The target is a bacterial toxin of the YafQ family, part of a type II toxin-antitoxin system. The binding site spans its strand residues I5, Y6, W57, Y70, Y71 and Y78, helical S8 and K9, and loop residues including A7, G55, V72 and D73. All structures and binding effects described here are computed, and none is an experimental measurement.

Target sequence: MYELIYASKFKKDVKLCQKRNYDFSEFKKIISELESTGEASAKYRPHTLSGDYAGCWECHIKPDWLLIWYYVDGNTIYLARTGTHSDLFK

Starting nanobody (VHH) sequence: QVQLVESGGALVQPGGSLRLSCAASGFTSRRSYYRWYRQAPGKEREWVATIFVEDDSTAYEDSVKGRFTISRDDARNTVYLQMNSLKPEDTAVYYCAKGELGPGPTSSSLSWGQGTQVTVSS

A model of the two together, with the target as the first chain:
Amino acid sequence: MYELIYASKFKKDVKLCQKRNYDFSEFKKIISELESTGEASAKYRPHTLSGDYAGCWECHIKPDWLLIWYYVDGNTIYLARTGTHSDLFK
Amino acid sequence: QVQLVESGGALVQPGGSLRLSCAASGFTSRRSYYRWYRQAPGKEREWVATIFVEDDSTAYEDSVKGRFTISRDDARNTVYLQMNSLKPEDTAVYYCAKGELGPGPTSSSLSWGQGTQVTVSS
């Protein structure tokens, strides 16, 4: 069981996704998986990033809807960002 | 390697306020985070609050929400814990700790300060 911490930027990102009427069914599923096991299923193609973003994880809620997270001590996940490639990486 | 030095611990009356400081020396990155923990006599060390350097996101243990505020001054490389409405149950040694966000479960280990004593008694 993992504790989830929601970054301030993540909360704003979620509000933007809600305003765009995104379907959150897969988002909720991934969040539940992270909370229960600390990992996202292979279906969402989770992977680490490199370069300036080394040390964080990314997965695909949808082809152009990403979820970005890091690990914290004590079985805790820091949810950093979510949104399109354009929103997150310009 | 980072060194953490806590200060500001004191004896205060119930209902009083106190501000703790944690001066960090050494490198702090956007992936750093700081925590306050406390340990009362005969009890296990318990988490109190966390602040993340990247965006100053914060989280608090339920018993201190609304009474304690963690904050950070980037220019001074210092973390604060403002404690209001203090109760006898808040009596403890308060420790500052620093960790780094990372790519794996339980990958971080914390650097710890030596602690500062807070005593709340009538």

Numbering is sequential along each chain and follows no antibody scheme. Initially, the binder's CDR1 meets target Y70 and D73, CDR2 lies against I5, A7 to K9 and Y78, and CDR3 runs along the Y70–Y71 strand. Each round makes substitutions in the template, the best binder so far.

## Round 1: P105R

P105R scores below the template. In CDR3, arginine keeps proline's packing against target Y2 and Y71 and adds a salt bridge to E39 and hydrogen bonds to Y2 and the T37 backbone. However, binder S108 loses target D73, and the new bonds may not repay the loss of proline's rigidity.

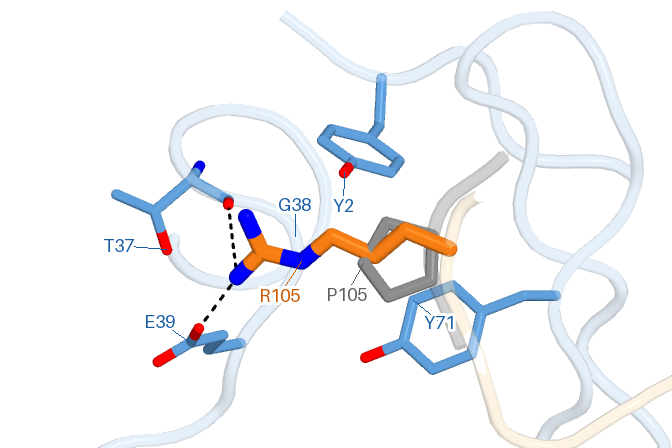
P105R beside target Y2, T37, E39 and Y71, with the old side chain gray, the new one orange and target residues blue. Throughout, dashed lines are the polar contacts of just the one model drawn; only those that persist from model to model count as bonds in the text.

## Round 2: R31N and R35E

R31N with R35E is predicted to diminish binding greatly, and no reliable pose emerges. In the template's CDR1, R31 hydrogen-bonds to target Y70 and the D52 and A54 backbone, while R35 forms a salt bridge with target D73. Glutamate would plausibly repel that aspartate, although neither substitution is tested alone.

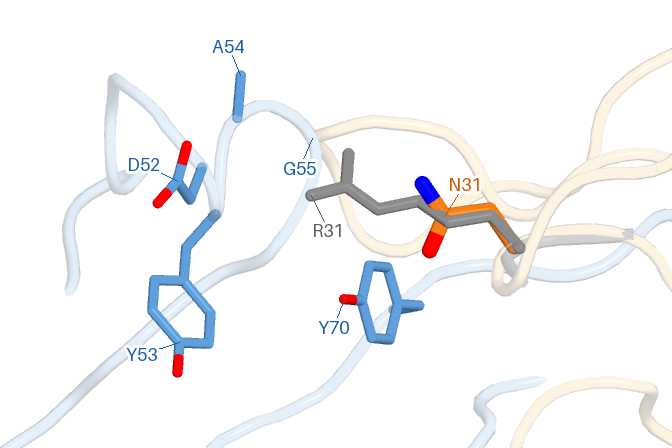
R31N overlaid on the earlier pose, near target D52, A54 and Y70.

## Round 3: G102F and L110N

The G102F, L110N variant is expected to be a much weaker binder and cannot be placed confidently. In the template's CDR3, G102 makes a backbone-to-backbone hydrogen bond with target Y71, and L110 rests against target D73. So close a backbone approach may leave no room for phenylalanine, but L110N could also contribute.

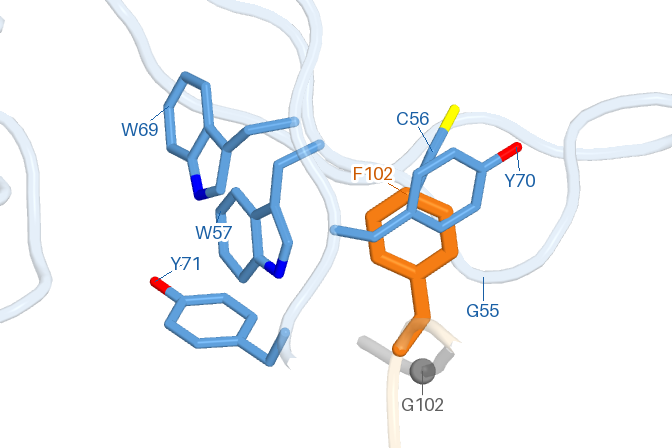
G102F overlaid on the earlier pose, near target W57, Y70 and Y71.

## Round 4: S57Q and P105Y

Together, S57Q and P105Y score far below the template, leaving the pose uncertain. Binder S57, in CDR2, ordinarily touches target A7 and hydrogen-bonds to S8, while binder P105 meets target Y2 and Y71. Either larger side chain might disturb the fit.

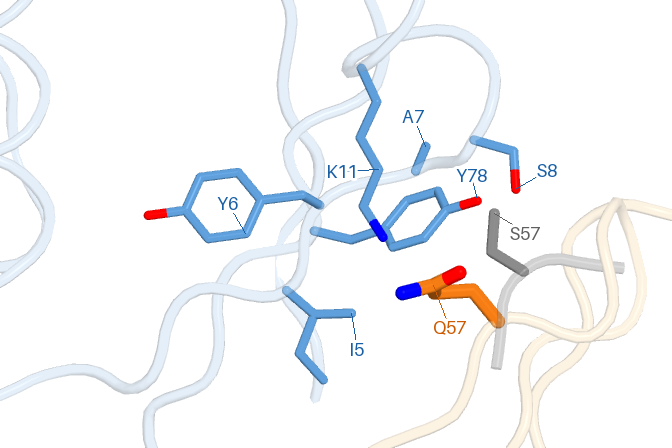
S57Q beside target A7, S8 and Y78.

## Round 5: R30M and Y33K

R30M plus Y33K is predicted to destabilize the complex severely, with no dependable pose. Within CDR1, R30 has no persistent contact, whereas Y33 packs against target V72 and D73 and hydrogen-bonds to the latter's backbone and side chain. Losing the tyrosine is the likelier cause, even though lysine complements aspartate in charge.

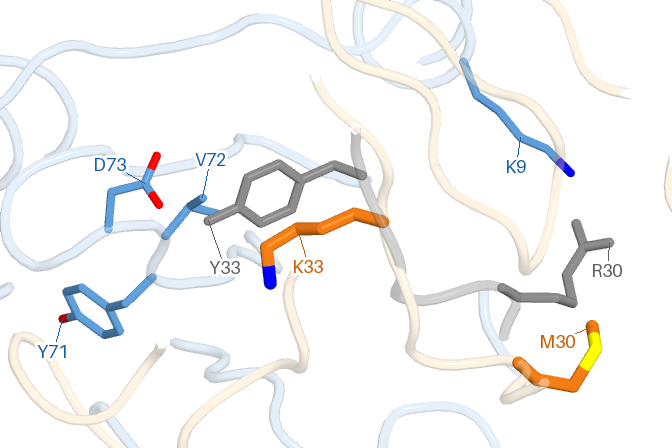
Y33K and R30M with target K9, V72 and D73.

## Round 6: R31L and P105R

R31L with P105R scores about level with the template, which is retained. Leucine keeps the packing against target Y70 but gives up R31's hydrogen bonds, and binder R105 again pairs with target E39. Because P105R alone is unfavorable, leucine appears to compensate, suggesting that those hydrogen bonds are dispensable.

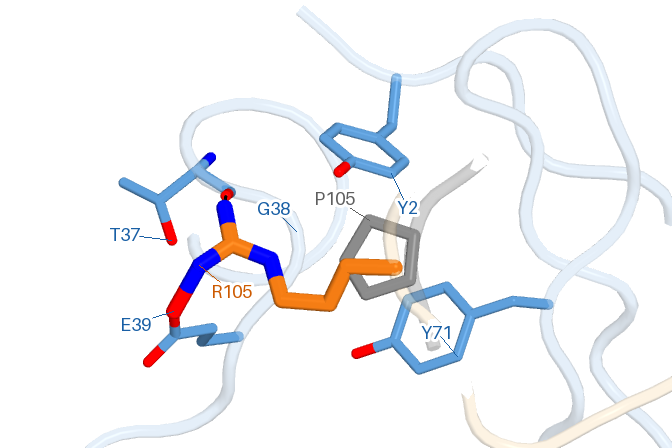
P105R near target T37, E39 and Y71.

## Round 7: T106G and S107P

With T106G and S107P, the nanobody is predicted to bind more weakly. Neither original CDR3 residue holds a steady contact, and afterwards G106 only grazes target G74. The contacts do not explain the decline, though proline may constrain the loop unfavorably.

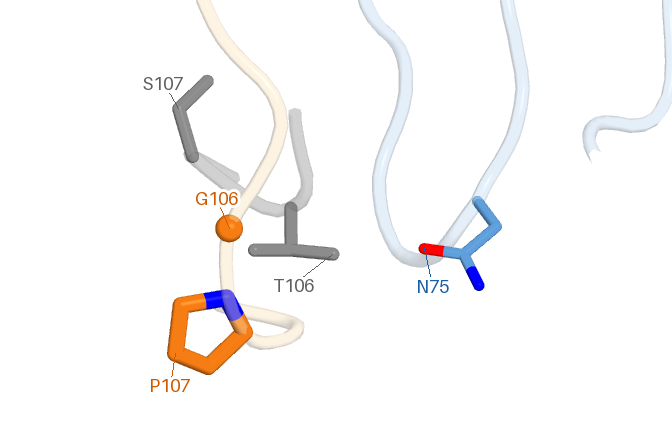
T106G and S107P near target N75.

## Round 8: G104T and T106G

G104T combined with T106G scores above the template and replaces it. Binder position 104 brushes target Y71 before and after, and G106 grazes target G74. Elsewhere, binder E54 gains a hydrogen bond to target Y78, while binder F52 loses target V72. With so little direct contact, the benefit may come from loop conformation, and it cannot be assigned to either substitution.

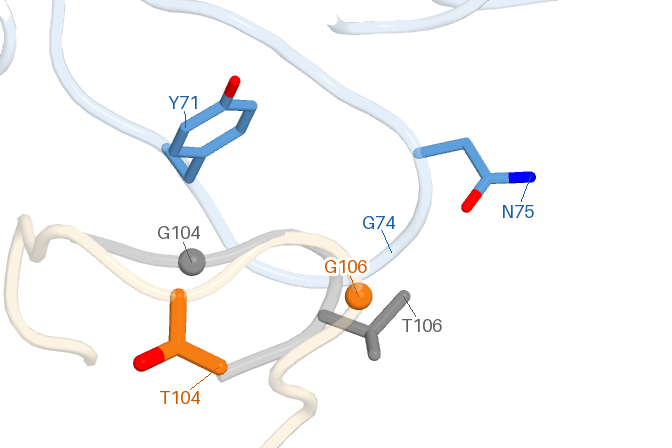
G104T and T106G with target Y71, G74 and N75.

## Round 9: S107H

S107H leaves predicted binding essentially unchanged and is not kept. Serine has no lasting contact, and histidine only skims target Y71. Binder F52 regains target V72 and binder D55 regains a bond to the target S8 backbone, without evident benefit.

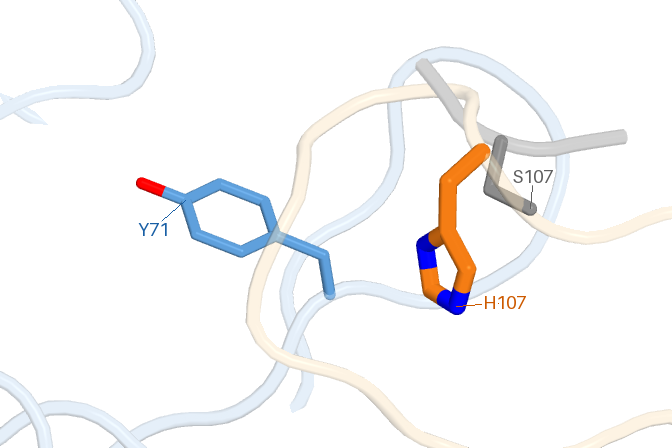
S107H beside target Y71.

## Round 10: S57T

S57T is predicted to boost binding and is carried forward. Threonine preserves serine's hydrogen bonds to the backbone and side chain of target S8 and adds packing against A7 and Y78. Its extra methyl group probably fills space while the hydroxyl stays in place. The F52 and D55 contacts recovered by the binder in round 9 also return.

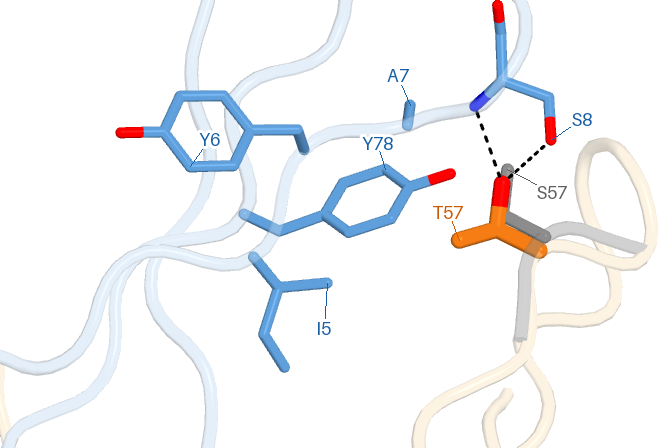
S57T with target A7, S8 and Y78.

## Round 11: F52Y and E54D

The F52Y, E54D variant is expected to be a stronger binder and becomes the template. In CDR2, tyrosine retains phenylalanine's packing against target I5, V72 and Y78, while the shorter aspartate keeps the hydrogen bond to Y78 and now also packs against it. Binder R31 and L101 gain packing with target A54 and V72, respectively. The pair may seat the nanobody more snugly, but their contributions are not separated.

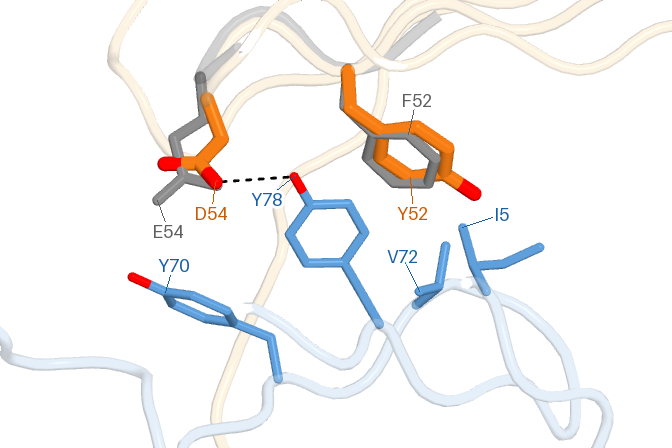
F52Y and E54D with target I5, V72 and Y78.

## Round 12: S107E

S107E makes no appreciable difference to predicted binding, so serine stays. Neither side chain engages the target steadily, which may explain the tolerance. A salt bridge appears between binder D54 and target K9 without a net gain.

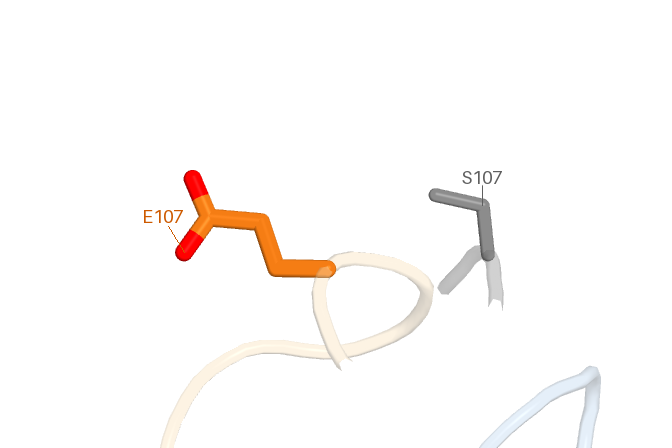
S107E with the old binder overlaid on the new pose and no target residue close enough to draw.

## Round 13: S108R and L110H

S108R and L110H together are predicted to destabilize the complex. Both CDR3 positions still touch target D73, and arginine adds packing against Y71 and V72 and a hydrogen bond to the Y71 backbone. Yet binder Y33 loses its hydrogen bonds to target D73, and binder R31 its packing against target A54. The new side chains may crowd out more valuable interactions.

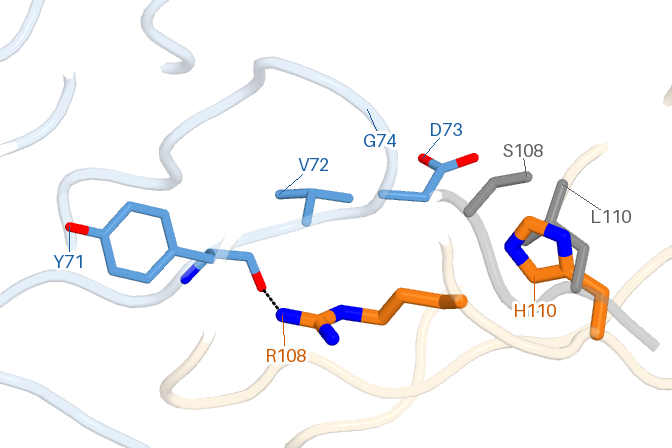
S108R and L110H around target Y71, V72 and D73.

## Round 14: P103Y and S107H

P103Y with S107H scores on a par with the template and is set aside. In CDR3, tyrosine keeps proline's contact with target G55 and backbone bond to W57, adding packing against T48 and C56 and hydrogen bonds to the L49 and G55 backbone. Binder H107 lies against target Y71 and V72. The contacts do not show why this wider interface brings no advantage.

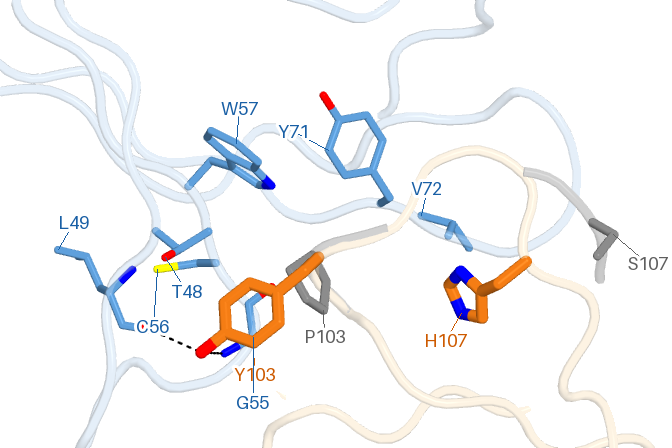
P103Y and S107H with target T48, G55, W57, Y71 and V72.

## Round 15: R35Y and Y52M

The nanobody carrying R35Y and Y52M is predicted to bind more weakly. Y35 exchanges the salt bridge to target D73 for a hydrogen bond and packing. M52 keeps target Y78 but loses I5 and V72, and binder L101 also loses V72. The missing charge, the missing ring or both may be responsible, despite a new salt bridge from binder D54 to target K9.

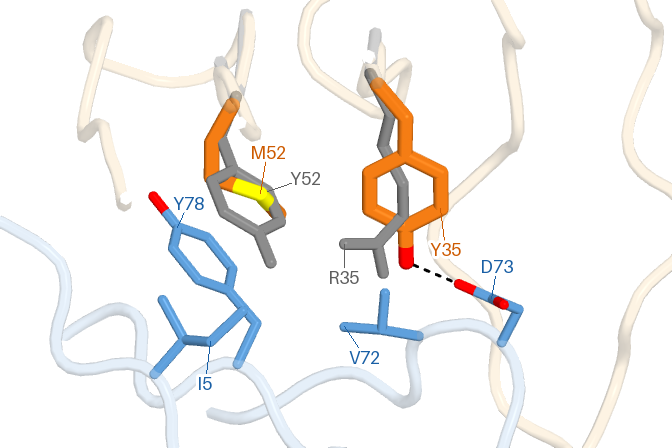
R35Y and Y52M with target I5, V72, D73 and Y78.

## Round 16: P103Y

P103Y alone is predicted to leave binding about the same, and proline is retained. Tyrosine again reaches beyond proline's contacts, to target T48, L49, C56 and here A54. Those gains may be offset by greater loop flexibility or the cost of burying polar groups.

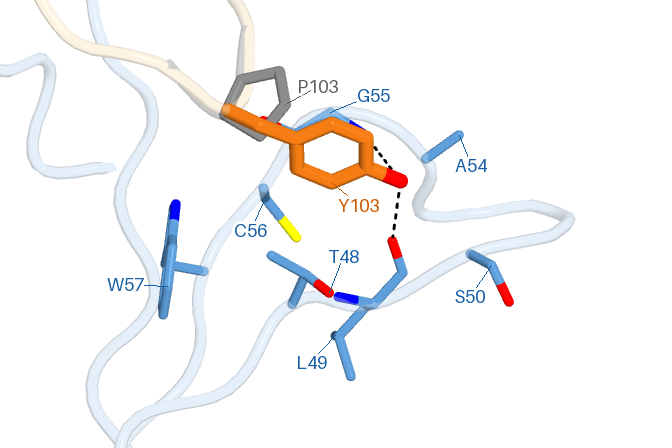
P103Y among target T48, L49, A54, G55 and W57.

## Round 17: T57S

The reversion T57S scores below the template. The hydrogen bonds to target S8 survive, but packing against A7 disappears, as does that of binder R31 against target A54. Like round 10, this points to a useful role for threonine's methyl group.

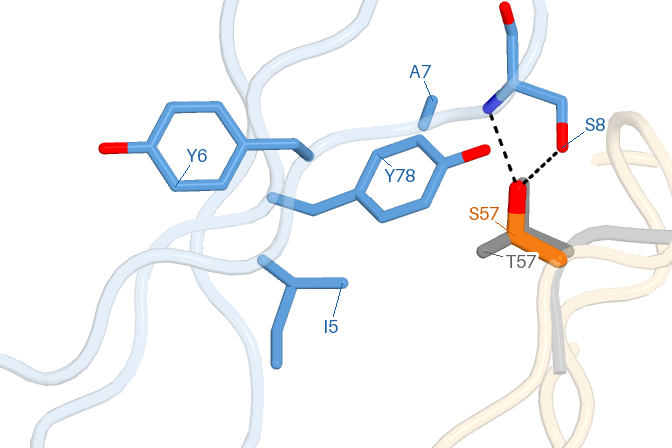
T57S beside target A7, S8 and Y78.

## Round 18: R35N and G106Y

R35N with G106Y is predicted to diminish binding sharply. The nanobody adopts a different pose, in which neither new residue holds a steady contact. Loss of the salt bridge to target D73 is a plausible cause, though tyrosine may also fit poorly where glycine grazes target G74.

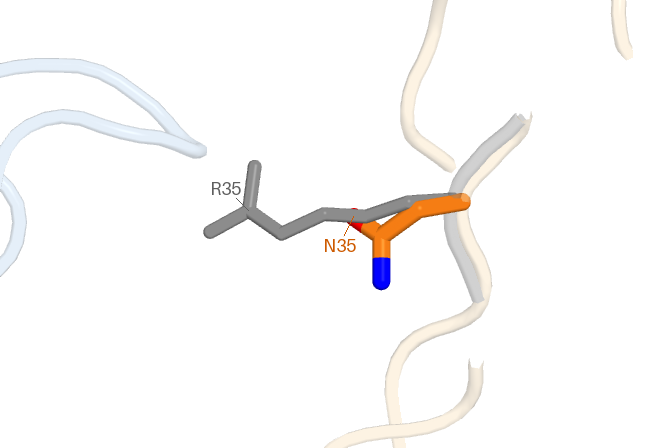
R35N with the old binder overlaid on the new pose and no target residue within drawing range.

## Round 19: R31D and R35A

The R31D, R35A variant is expected to be a far weaker binder, and its pose is unresolved. Alanine cannot pair with target D73, and aspartate brings negative charge toward the target D52 and A54 backbone, where arginine donates hydrogen bonds. Both could contribute.

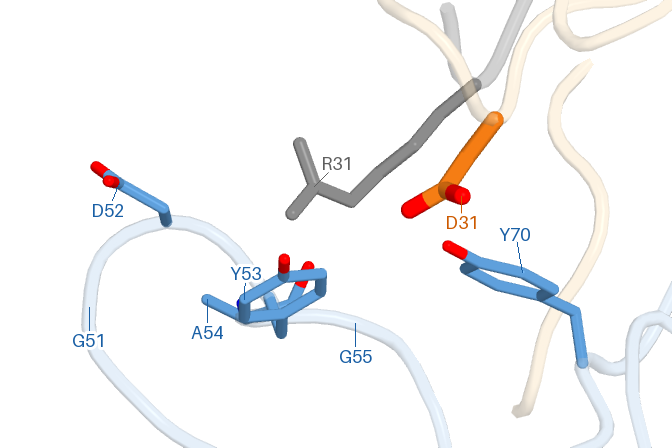
R31D overlaid on the earlier pose, near target D52, A54 and Y70.

## The resulting design

The best design is the round 11 template, carrying F52Y, E54D, S57T, G104T and T106G. It scores far above the starting nanobody, and its interface is predicted with confidence.

Final sequence: QVQLVESGGALVQPGGSLRLSCAASGFTSRRSYYRWYRQAPGKEREWVATIYVDDDTTAYEDSVKGRFTISRDDARNTVYLQMNSLKPEDTAVYYCAKGELGPTPGSSSLSWGQGTQVTVSS

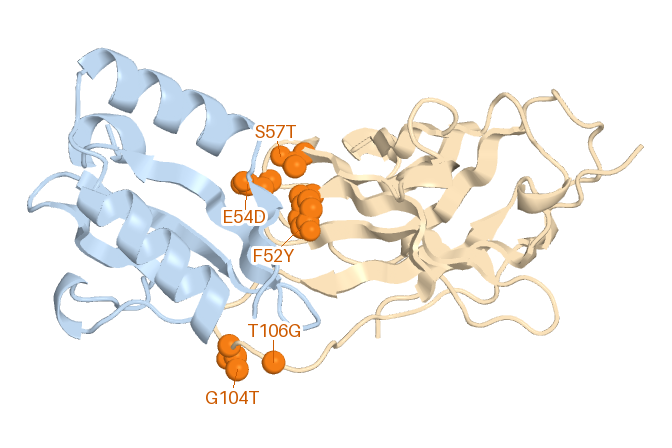
The final complex, with the target pale blue, the binder pale orange and side chains that differ from the start as orange spheres.

The predictions favor a binder that holds target D73 with a positive charge at 35 and a hydrogen-bonding tyrosine at 33. Every variant replacing either fares worse, although each carries a second substitution. In CDR2, they favor an aromatic ring at 52 over target I5, V72 and Y78, alongside aspartates at 54 and 55 that hydrogen-bond to Y78. The best-isolated preference is threonine at 57, which combines bonds to target S8 with packing against A7.

In CDR3, the favored design keeps L101, G102 and P105 against the target's tyrosines, with T104 and G106 as a pair. Binder position 107 tolerates histidine or glutamate, 103 tolerates tyrosine, and 31 appears to accept leucine. The predictions disfavor arginine at 105 on its own and, on the evidence of paired substitutions, bulk at 102, proline at 107 and crowding around target D73 from 108 and 110.